Designing an antibody against an Aquisalinus thioesterase domain-containing protein

Our target is a thioesterase domain-containing protein from Aquisalinus: MANSVPDLTPDALERIEKDIAGSGMSRWLNISATAENDGLSYRLGFAEGHIGNPVIRALHGGVISSFLESCARLELIARLSPGVHLRTTSVHTSYFRSSKAQDMLARISLQRVGRRFAFVEATGWQGEEDNVVARSAIGIRVIRSGEE

We start from this antibody Fv, with each chain numbered sequentially: VH: QVQLQQSDAELVKPGASVKISCKASGYTFTSYNMHWAKQKPEQGLEWIGYIKPRTGTTKYNEKFKGKATLTADKSSSTAYMQLNSLTSEDSAVYFCKRPLFPHWGQGTTLTVSS VL: DIQMTQSPASLSVSVGETVTITCRASENIGRKLAWYQQKQGKSPQLLVYAATNLLDGVPSRFSGSGSGTQYSLKINSLQSEDFGSYYCQHSSRDPLTFGGGTRLEIK

In silico complex, binder last:
Amino acid sequence: MANSVPDLTPDALERIEKDIAGSGMSRWLNISATAENDGLSYRLGFAEGHIGNPVIRALHGGVISSFLESCARLELIARLSPGVHLRTTSVHTSYFRSSKAQDMLARISLQRVGRRFAFVEATGWQGEEDNVVARSAIGIRVIRSGEE
Amino acid sequence: QVQLQQSDAELVKPGASVKISCKASGYTFTSYNMHWAKQKPEQGLEWIGYIKPRTGTTKYNEKFKGKATLTADKSSSTAYMQLNSLTSEDSAVYFCKRPLFPHWGQGTTLTVSS
Amino acid sequence: DIQMTQSPASLSVSVGETVTITCRASENIGRKLAWYQQKQGKSPQLLVYAATNLLDGVPSRFSGSGSGTQYSLKINSLQSEDFGSYYCQHSSRDPLTFGGGTRLEIK
Repeated sequence: MANSVPDLTPDALERIEKDIAGSGMSRWLNISATAENDGLSYRLGFAEGHIGNPVIRALHGGVISSFLESCARLELIARLSPGVHLRTTSVHTSYFRSSKAQDMLARISLQRVGRRFAFVEATGWQGEEDNVVARSAIGIRVIRSGEE
Repeated sequence: QVQLQQSDAELVKPGASVKISCKASGYTFTSYNMHWAKQKPEQGLEWIGYIKPRTGTTKYNEKFKGKATLTADKSSSTAYMQLNSLTSEDSAVYFCKRPLFPHWGQGTTLTVSS
Repeated sequence: DIQMTQSPASLSVSVGETVTITCRASENIGRKLAWYQQKQGKSPQLLVYAATNLLDGVPSRFSGSGSGTQYSLKINSLQSEDFGSYYCQHSSRDPLTFGGGTRLEIK
């Protein structure tokens, strides 16, 4: 089975920015995306409301997991045809170290993109990219345009 | 439409410095890194490095460390490349380039002549 | 550094002929490859991204192919406006090296 991963489209960032603007969660997470030399990176813009553990000032685990899930959805939006609908069916997040009260960055690896289902890995880090804080395995149902 | 407008050609003496500008329009400046490349007639294209306009973070091809300094001004949507201690080997056309789905500036010709 | 070996370095052809330009990468670049056309005195212009995707507005006589380490740009039924230089560039990892270029000239 040769399921190639769809390539980014030339309007990827425009579509991502539009989706963020239409989502209260994405705005609350202060998500932005940047075009890198080999794809996209995503940023969670830190805000005090993101703190889950006030003693050590670590980001809430749910904030991290929501950020990674949002990035997975945005990556698919950047690659799939306009008019598809995405429904998250599973999220499994592994936490490798305590986060800090600062921005988080993420990259997305599309493991499989089928006609009706995508399996996505999201990796979140702070500081250097190999300083991984969390990784999520995310299942997403793809509901295509023309849902006749 | 995406446009990258570079500053005019420069004629300079050896040992001088020059600052080339690249003004971006038609897209969100901070959403894309800005890359720079050098082209000499007989040697093709060389990647110099990039800057992330959102943070000012830079990455350089090792060959250009110390030669080139990249900066960006978010308020004017303009990226800059300063080239120092110029020699005849620096005579070339320099391009700025937005990555991923690249758009190129028109190029800035630098001539270093005594 | 990833080396990009582009061939041929130059080619003299007539309008109407079919041309194939190749780029070989020194390691797998995962289709992270672009093709540019450069007219004399102008900046490079993107033709193909991700090895095979033709940019909107580029004539359908252009096509890109390849995977792994081997990539090609094909121009069917060459037109007078197609003469110029062609470059490949990978975006797999830093430094983002270019192929040496192919100068396409009128016979």

All structures and outcomes here are computed predictions, with no binding measurements behind them.

We begin with heavy-chain L to V at position 100 and light-chain K to R at position 32. The leucine rests against target L8 and A35, and the lysine forms a salt bridge with target D38. This mutant is predicted to be strongly deleterious. No reliable binding pose emerges, so we can only suspect that the shorter valine fits poorly or the bulkier arginine is hard to accommodate. The starting design remains the incumbent, our best so far.

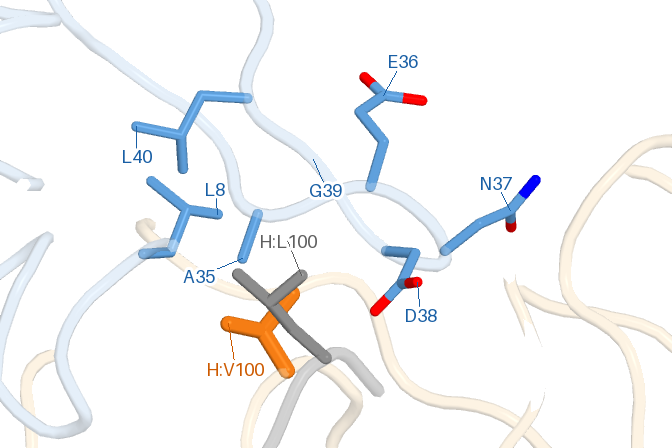
Heavy-chain L to V at position 100 near target L8, A35 and D38, with the old side chain gray, the new one orange and target residues blue. These views use one predicted model apiece and draw its polar contacts as dashes; the description keeps to bonds found in a majority of the models.

Next come heavy-chain R to L at position 54 and F to Y at position 101. The arginine hydrogen-bonds to target T34, while the phenylalanine lies along target L8, T9 and P10. The pair is computed to be favorable and becomes the incumbent. Heavy-chain L54 only grazes target R43, but Y101 meets target P10 and D38. Heavy-chain L100 leaves target L8 and gains a backbone hydrogen bond to D38. That loop may be better seated, though we cannot credit either change alone.

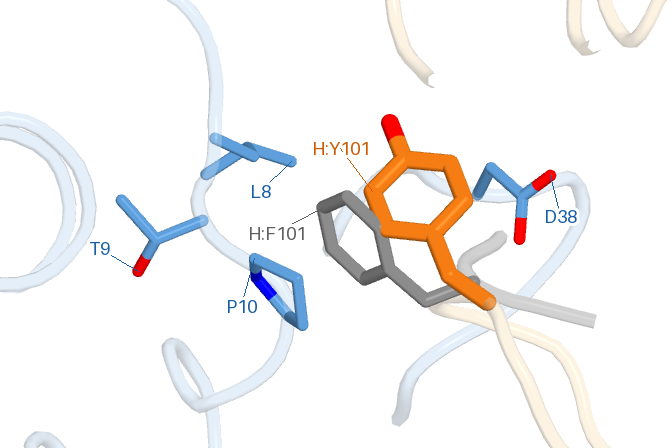
Heavy-chain F to Y at position 101, with target L8, T9, P10 and D38.

Now take heavy-chain P to A at position 99 with light-chain K to R at position 32. The proline contacts target A35 and E36; the lysine now has no consistent partner. The result is predicted to be deleterious, so the incumbent stays. Alanine merely brushes target A35, arginine hardly reaches target D38, and heavy-chain L100 loses its hydrogen bond to D38. Either change might loosen the fit around this target loop.

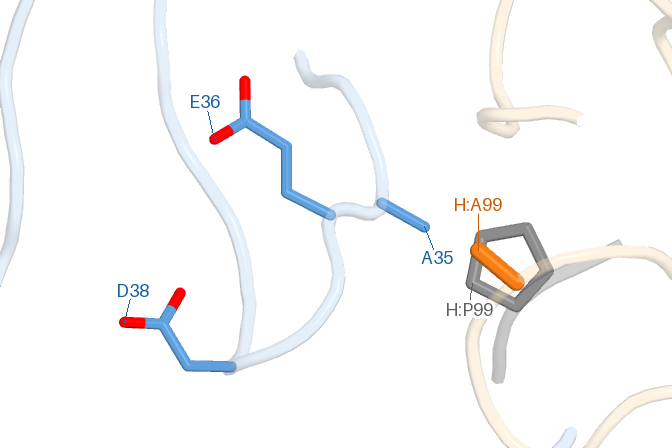
Heavy-chain P to A at position 99, with target A35, E36 and D38.

In the first heavy-chain loop, we change T to G at position 28 and Y to R at position 32. The threonine skims target E17, and the tyrosine sits against target L13 and A35. These changes are computed to be strongly unfavorable. Arginine keeps the L13 contact and forms a salt bridge with target E14, but gives up A35. Glycine makes no lasting contact, and heavy-chain S31 loses its hydrogen bond to E17. Perhaps a new charge pair cannot repay a missing ring and a floppier backbone.

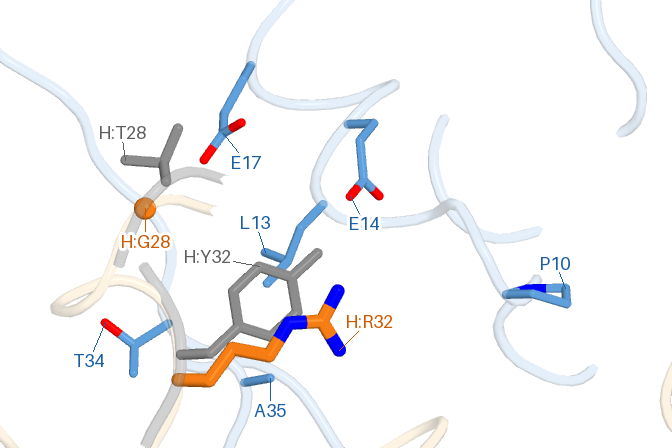
Heavy-chain T to G at position 28 and Y to R at position 32, with target L13, E14, E17 and A35.

Consider heavy-chain S to L at position 31 and L to K at position 100. The serine hydrogen-bonds to target E17 and, backbone to backbone, to A35; the leucine contacts target A35 and D38. The combination is predicted to be strongly deleterious. We get no trustworthy pose, but leucine may crowd the serine's place, and lysine may bring charge into a nonpolar contact.

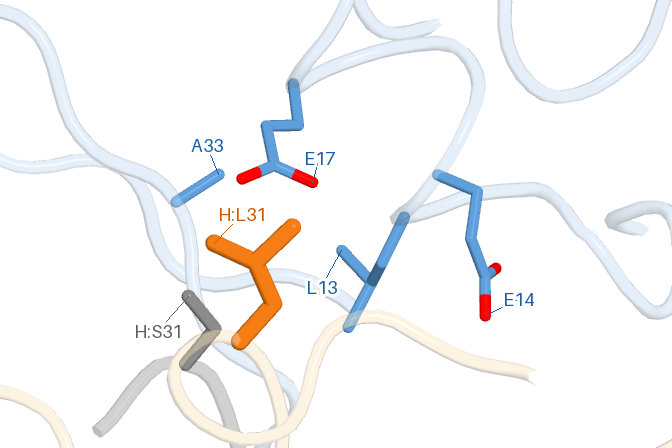
Heavy-chain S to L at position 31, with target L13, E14, E17 and A33.

What about heavy-chain Y to R at position 101 with light-chain Y to F at position 49? Both tyrosines touch target P10, the first also reaching D38 and the second T9. This mutant is computed to be unfavorable. Each replacement retains only P10, and arginine forms no salt bridge with D38. The narrower coverage plausibly accounts for the cost.

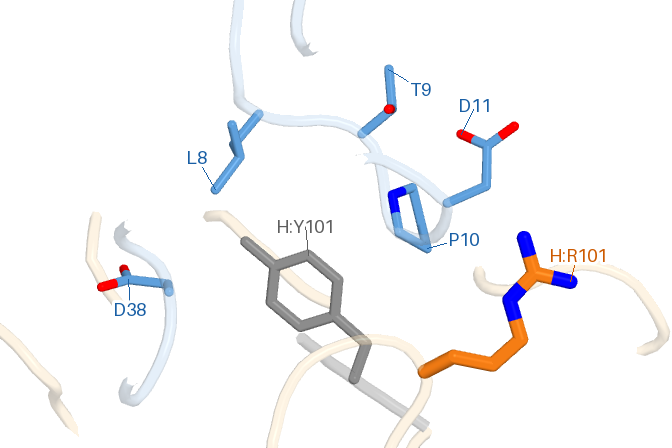
Heavy-chain Y to R at position 101, with target P10, D11 and D38.

Still on the same incumbent, we try light-chain A to S at position 50 and L to T at position 96. The original side chains lean on target D7 and N37, respectively. Together the changes are predicted to be deleterious. Both contacts become marginal, although light-chain S91 gains a hydrogen bond to target D38. Close fit may matter more than added hydroxyls, even beside polar residues.

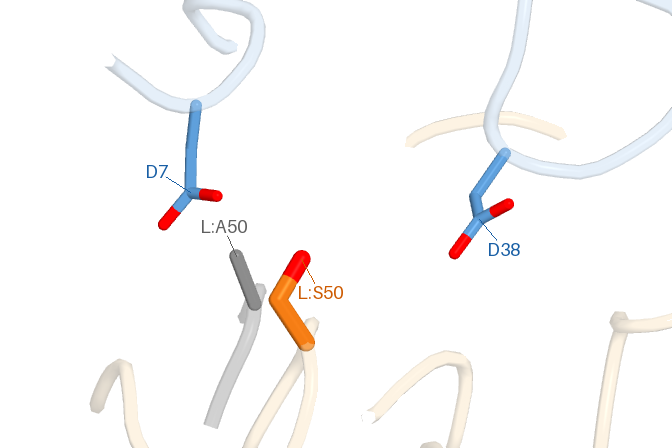
Light-chain A to S at position 50, with target D7 and D38.

We turn to heavy-chain L to R at position 100 and Y to V at position 101. The leucine touches target A35 and D38, the tyrosine target P10 and D38. This pair is computed to be highly unfavorable. No convincing complex is found; likely difficulties are burying arginine's charge and replacing a broad ring with a small branched group.

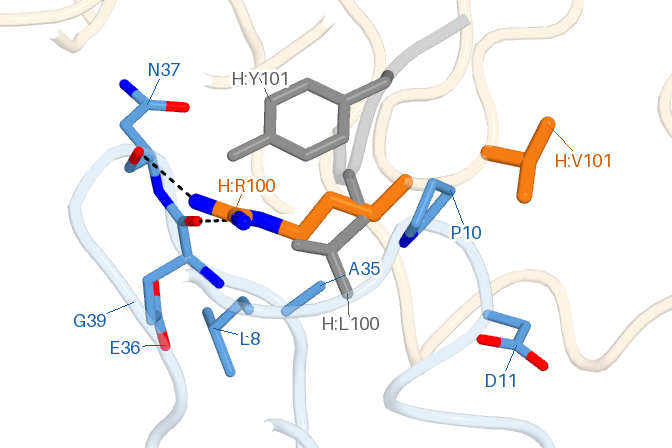
Heavy-chain L to R at position 100 and Y to V at position 101, with target L8, P10, A35 and N37.

Another mutant combines heavy-chain P to A at position 99 and P to E at position 102. The first proline meets target A35 and E36, while the second has no stable contact. It is predicted to be beneficial, and we carry both changes forward. Alanine keeps both contacts, and glutamate grazes target P10. Heavy-chain H35 and the L100 backbone gain hydrogen bonds to target N37, while bonds from heavy-chain S31 to target E17, heavy-chain L100 to target D38 and light-chain D94 to target N37 disappear. Removing both prolines may let the loop settle differently. Notice that the same alanine appeared in an unfavorable pair, so its companion matters.

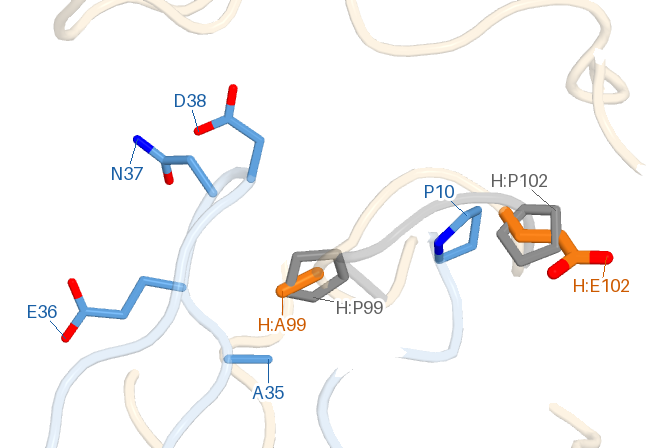
Heavy-chain P to A at position 99 and P to E at position 102, with target P10, A35, E36 and N37.

From here we make heavy-chain A to R at position 99 and light-chain R to D at position 31. The alanine lies against target A35 and E36, and the light-chain arginine forms a salt bridge with target D7. The outcome is computed to be strongly unfavorable. Without a dependable pose, we can only infer crowding at heavy-chain position 99 or repulsion between the new aspartate and target D7.

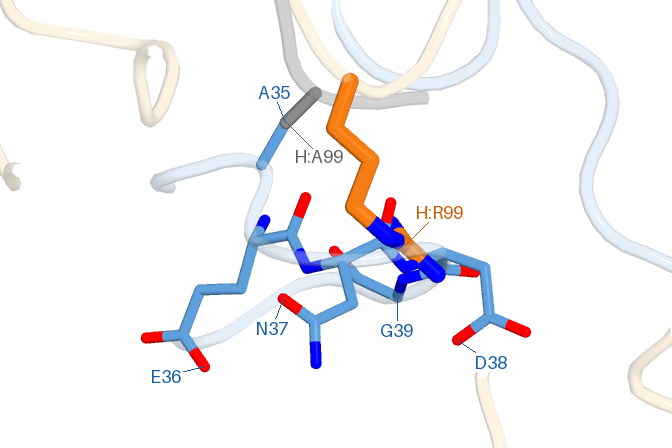
Heavy-chain A to R at position 99, laid onto the earlier design's pose, with target A35 through G39.

Now for heavy-chain S to T at position 31 and R to H at position 98. The serine shares a backbone hydrogen bond with target A35, and the arginine lightly touches target P10 and E14. This mutant is predicted to be severely deleterious. It cannot be placed reliably, and the old contacts do not explain so large an effect.

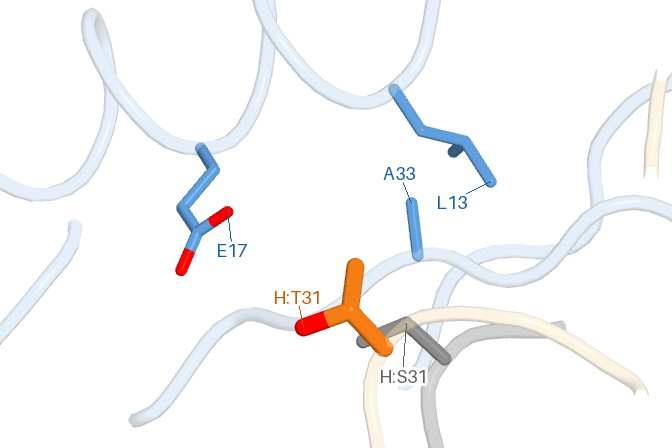
Heavy-chain S to T at position 31, with target L13, E17 and A33.

Next we pair heavy-chain T to E at position 55 with Y to W at position 101. The threonine has no regular partner, and the tyrosine contacts target P10 and D38. These changes are computed to be favorable, giving a new incumbent. Glutamate makes a salt bridge with target R43, and tryptophan spans target L8, T9, P10 and D38, uniting the earlier phenylalanine and tyrosine contacts. The matched charge, the larger ring or both could be responsible.

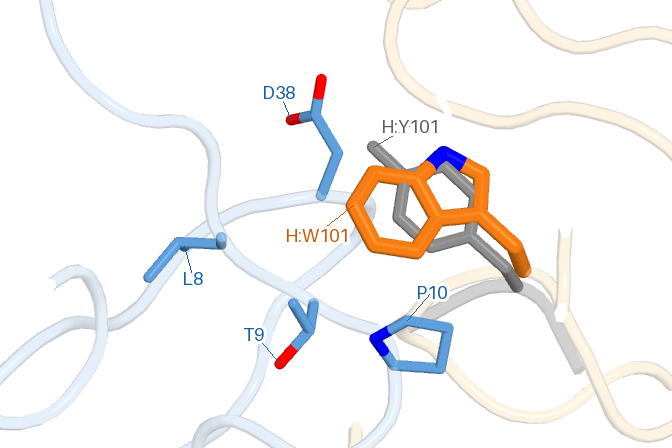
Heavy-chain Y to W at position 101, with target L8, T9, P10 and D38.

Suppose we change heavy-chain Y to L at position 32 and light-chain L to K at position 55. The tyrosine touches target L13 and A35 and now hydrogen-bonds to E14; the light-chain leucine skims target P10. The effect is predicted to be strongly deleterious. No clear pose results. Leucine offers neither ring nor hydroxyl, and lysine may be ill suited beside the target's proline.

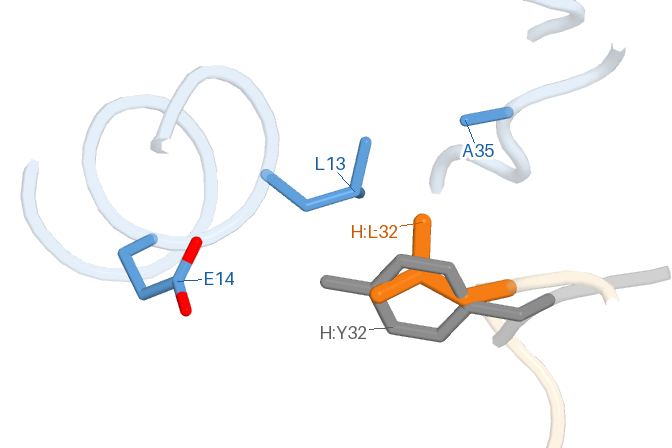
Heavy-chain Y to L at position 32, with target L13, E14 and A35.

Then there is heavy-chain K to N at position 97 with light-chain L to H at position 96. The lysine makes no persistent contact, and the leucine rests on target N37. This combination is computed to be unfavorable. Histidine still meets N37 and the new asparagine stays unengaged, yet heavy-chain A99 loses target E36, and W101 loses target L8 and T9. That suggests an indirect shift of the heavy-chain loop.

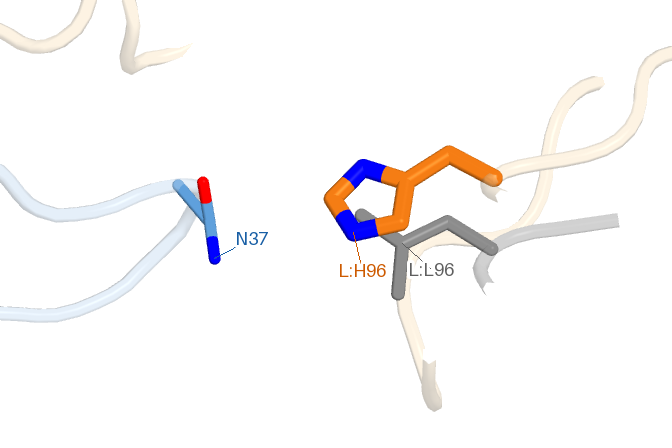
Light-chain L to H at position 96, with target N37.

We also try light-chain R to Y at position 31 and L to K at position 55. The arginine pairs with target D7, and the leucine brushes target P10. The mutant is predicted to be strongly deleterious, leaving the incumbent in place. Tyrosine contacts target M1 instead, lysine finds no steady partner, and heavy-chain H35 and L100 lose packing against target N37 and P10, respectively. The missing salt bridge is a plausible cause, but this lysine has now appeared in two strongly unfavorable mutants.

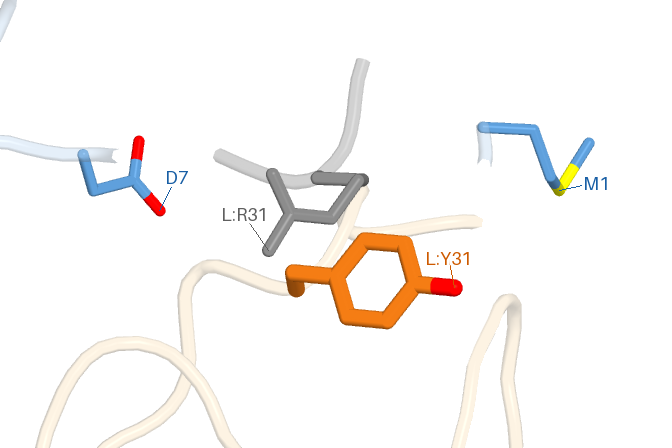
Light-chain R to Y at position 31, with target M1 and D7.

Our best design therefore carries heavy-chain L54, E55, A99, W101 and E102, with the light chain unchanged. Together these changes are computed to be strongly favorable relative to the start, and the interface is modelled with confidence.

Its sequence is: VH: QVQLQQSDAELVKPGASVKISCKASGYTFTSYNMHWAKQKPEQGLEWIGYIKPLEGTTKYNEKFKGKATLTADKSSSTAYMQLNSLTSEDSAVYFCKRALWEHWGQGTTLTVSS VL: DIQMTQSPASLSVSVGETVTITCRASENIGRKLAWYQQKQGKSPQLLVYAATNLLDGVPSRFSGSGSGTQYSLKINSLQSEDFGSYYCQHSSRDPLTFGGGTRLEIK

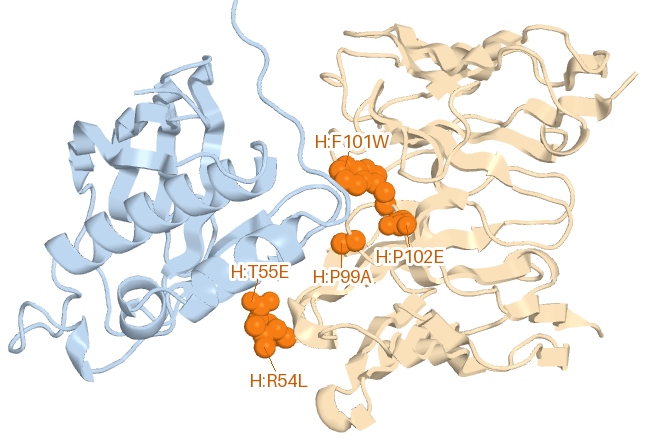
The final complex, with the target pale blue, the antibody pale orange and side chains that differ from the start as orange spheres.

So what does this target want? Remembering that every change came paired, we see predictions favoring a binder that covers both target D7 to P10 and A35 to D38. In the heavy chain, that means a small residue at 99 alongside glutamate at 102, leucine at 100 and a broad aromatic at 101. It also means keeping S31 and N33, whose backbones bond to target A35, and Y32 against target L13 and E14.

Around that center, the predictions favor matched charges: heavy-chain K52 and E55 facing target E36 and R43, and light-chain R31 and K32 facing target D7 and D38. Light-chain Y49, A50 and L96 supply close packing. The predictions argue against positive charges at heavy-chain 32 and 99 through 101, extra bulk at heavy-chain 31, arginine at light-chain 32, lysine at light-chain 55 and polar replacements at light-chain 50 and 96. Acidic as this site is, its center appears to prefer good shape to added positive charge.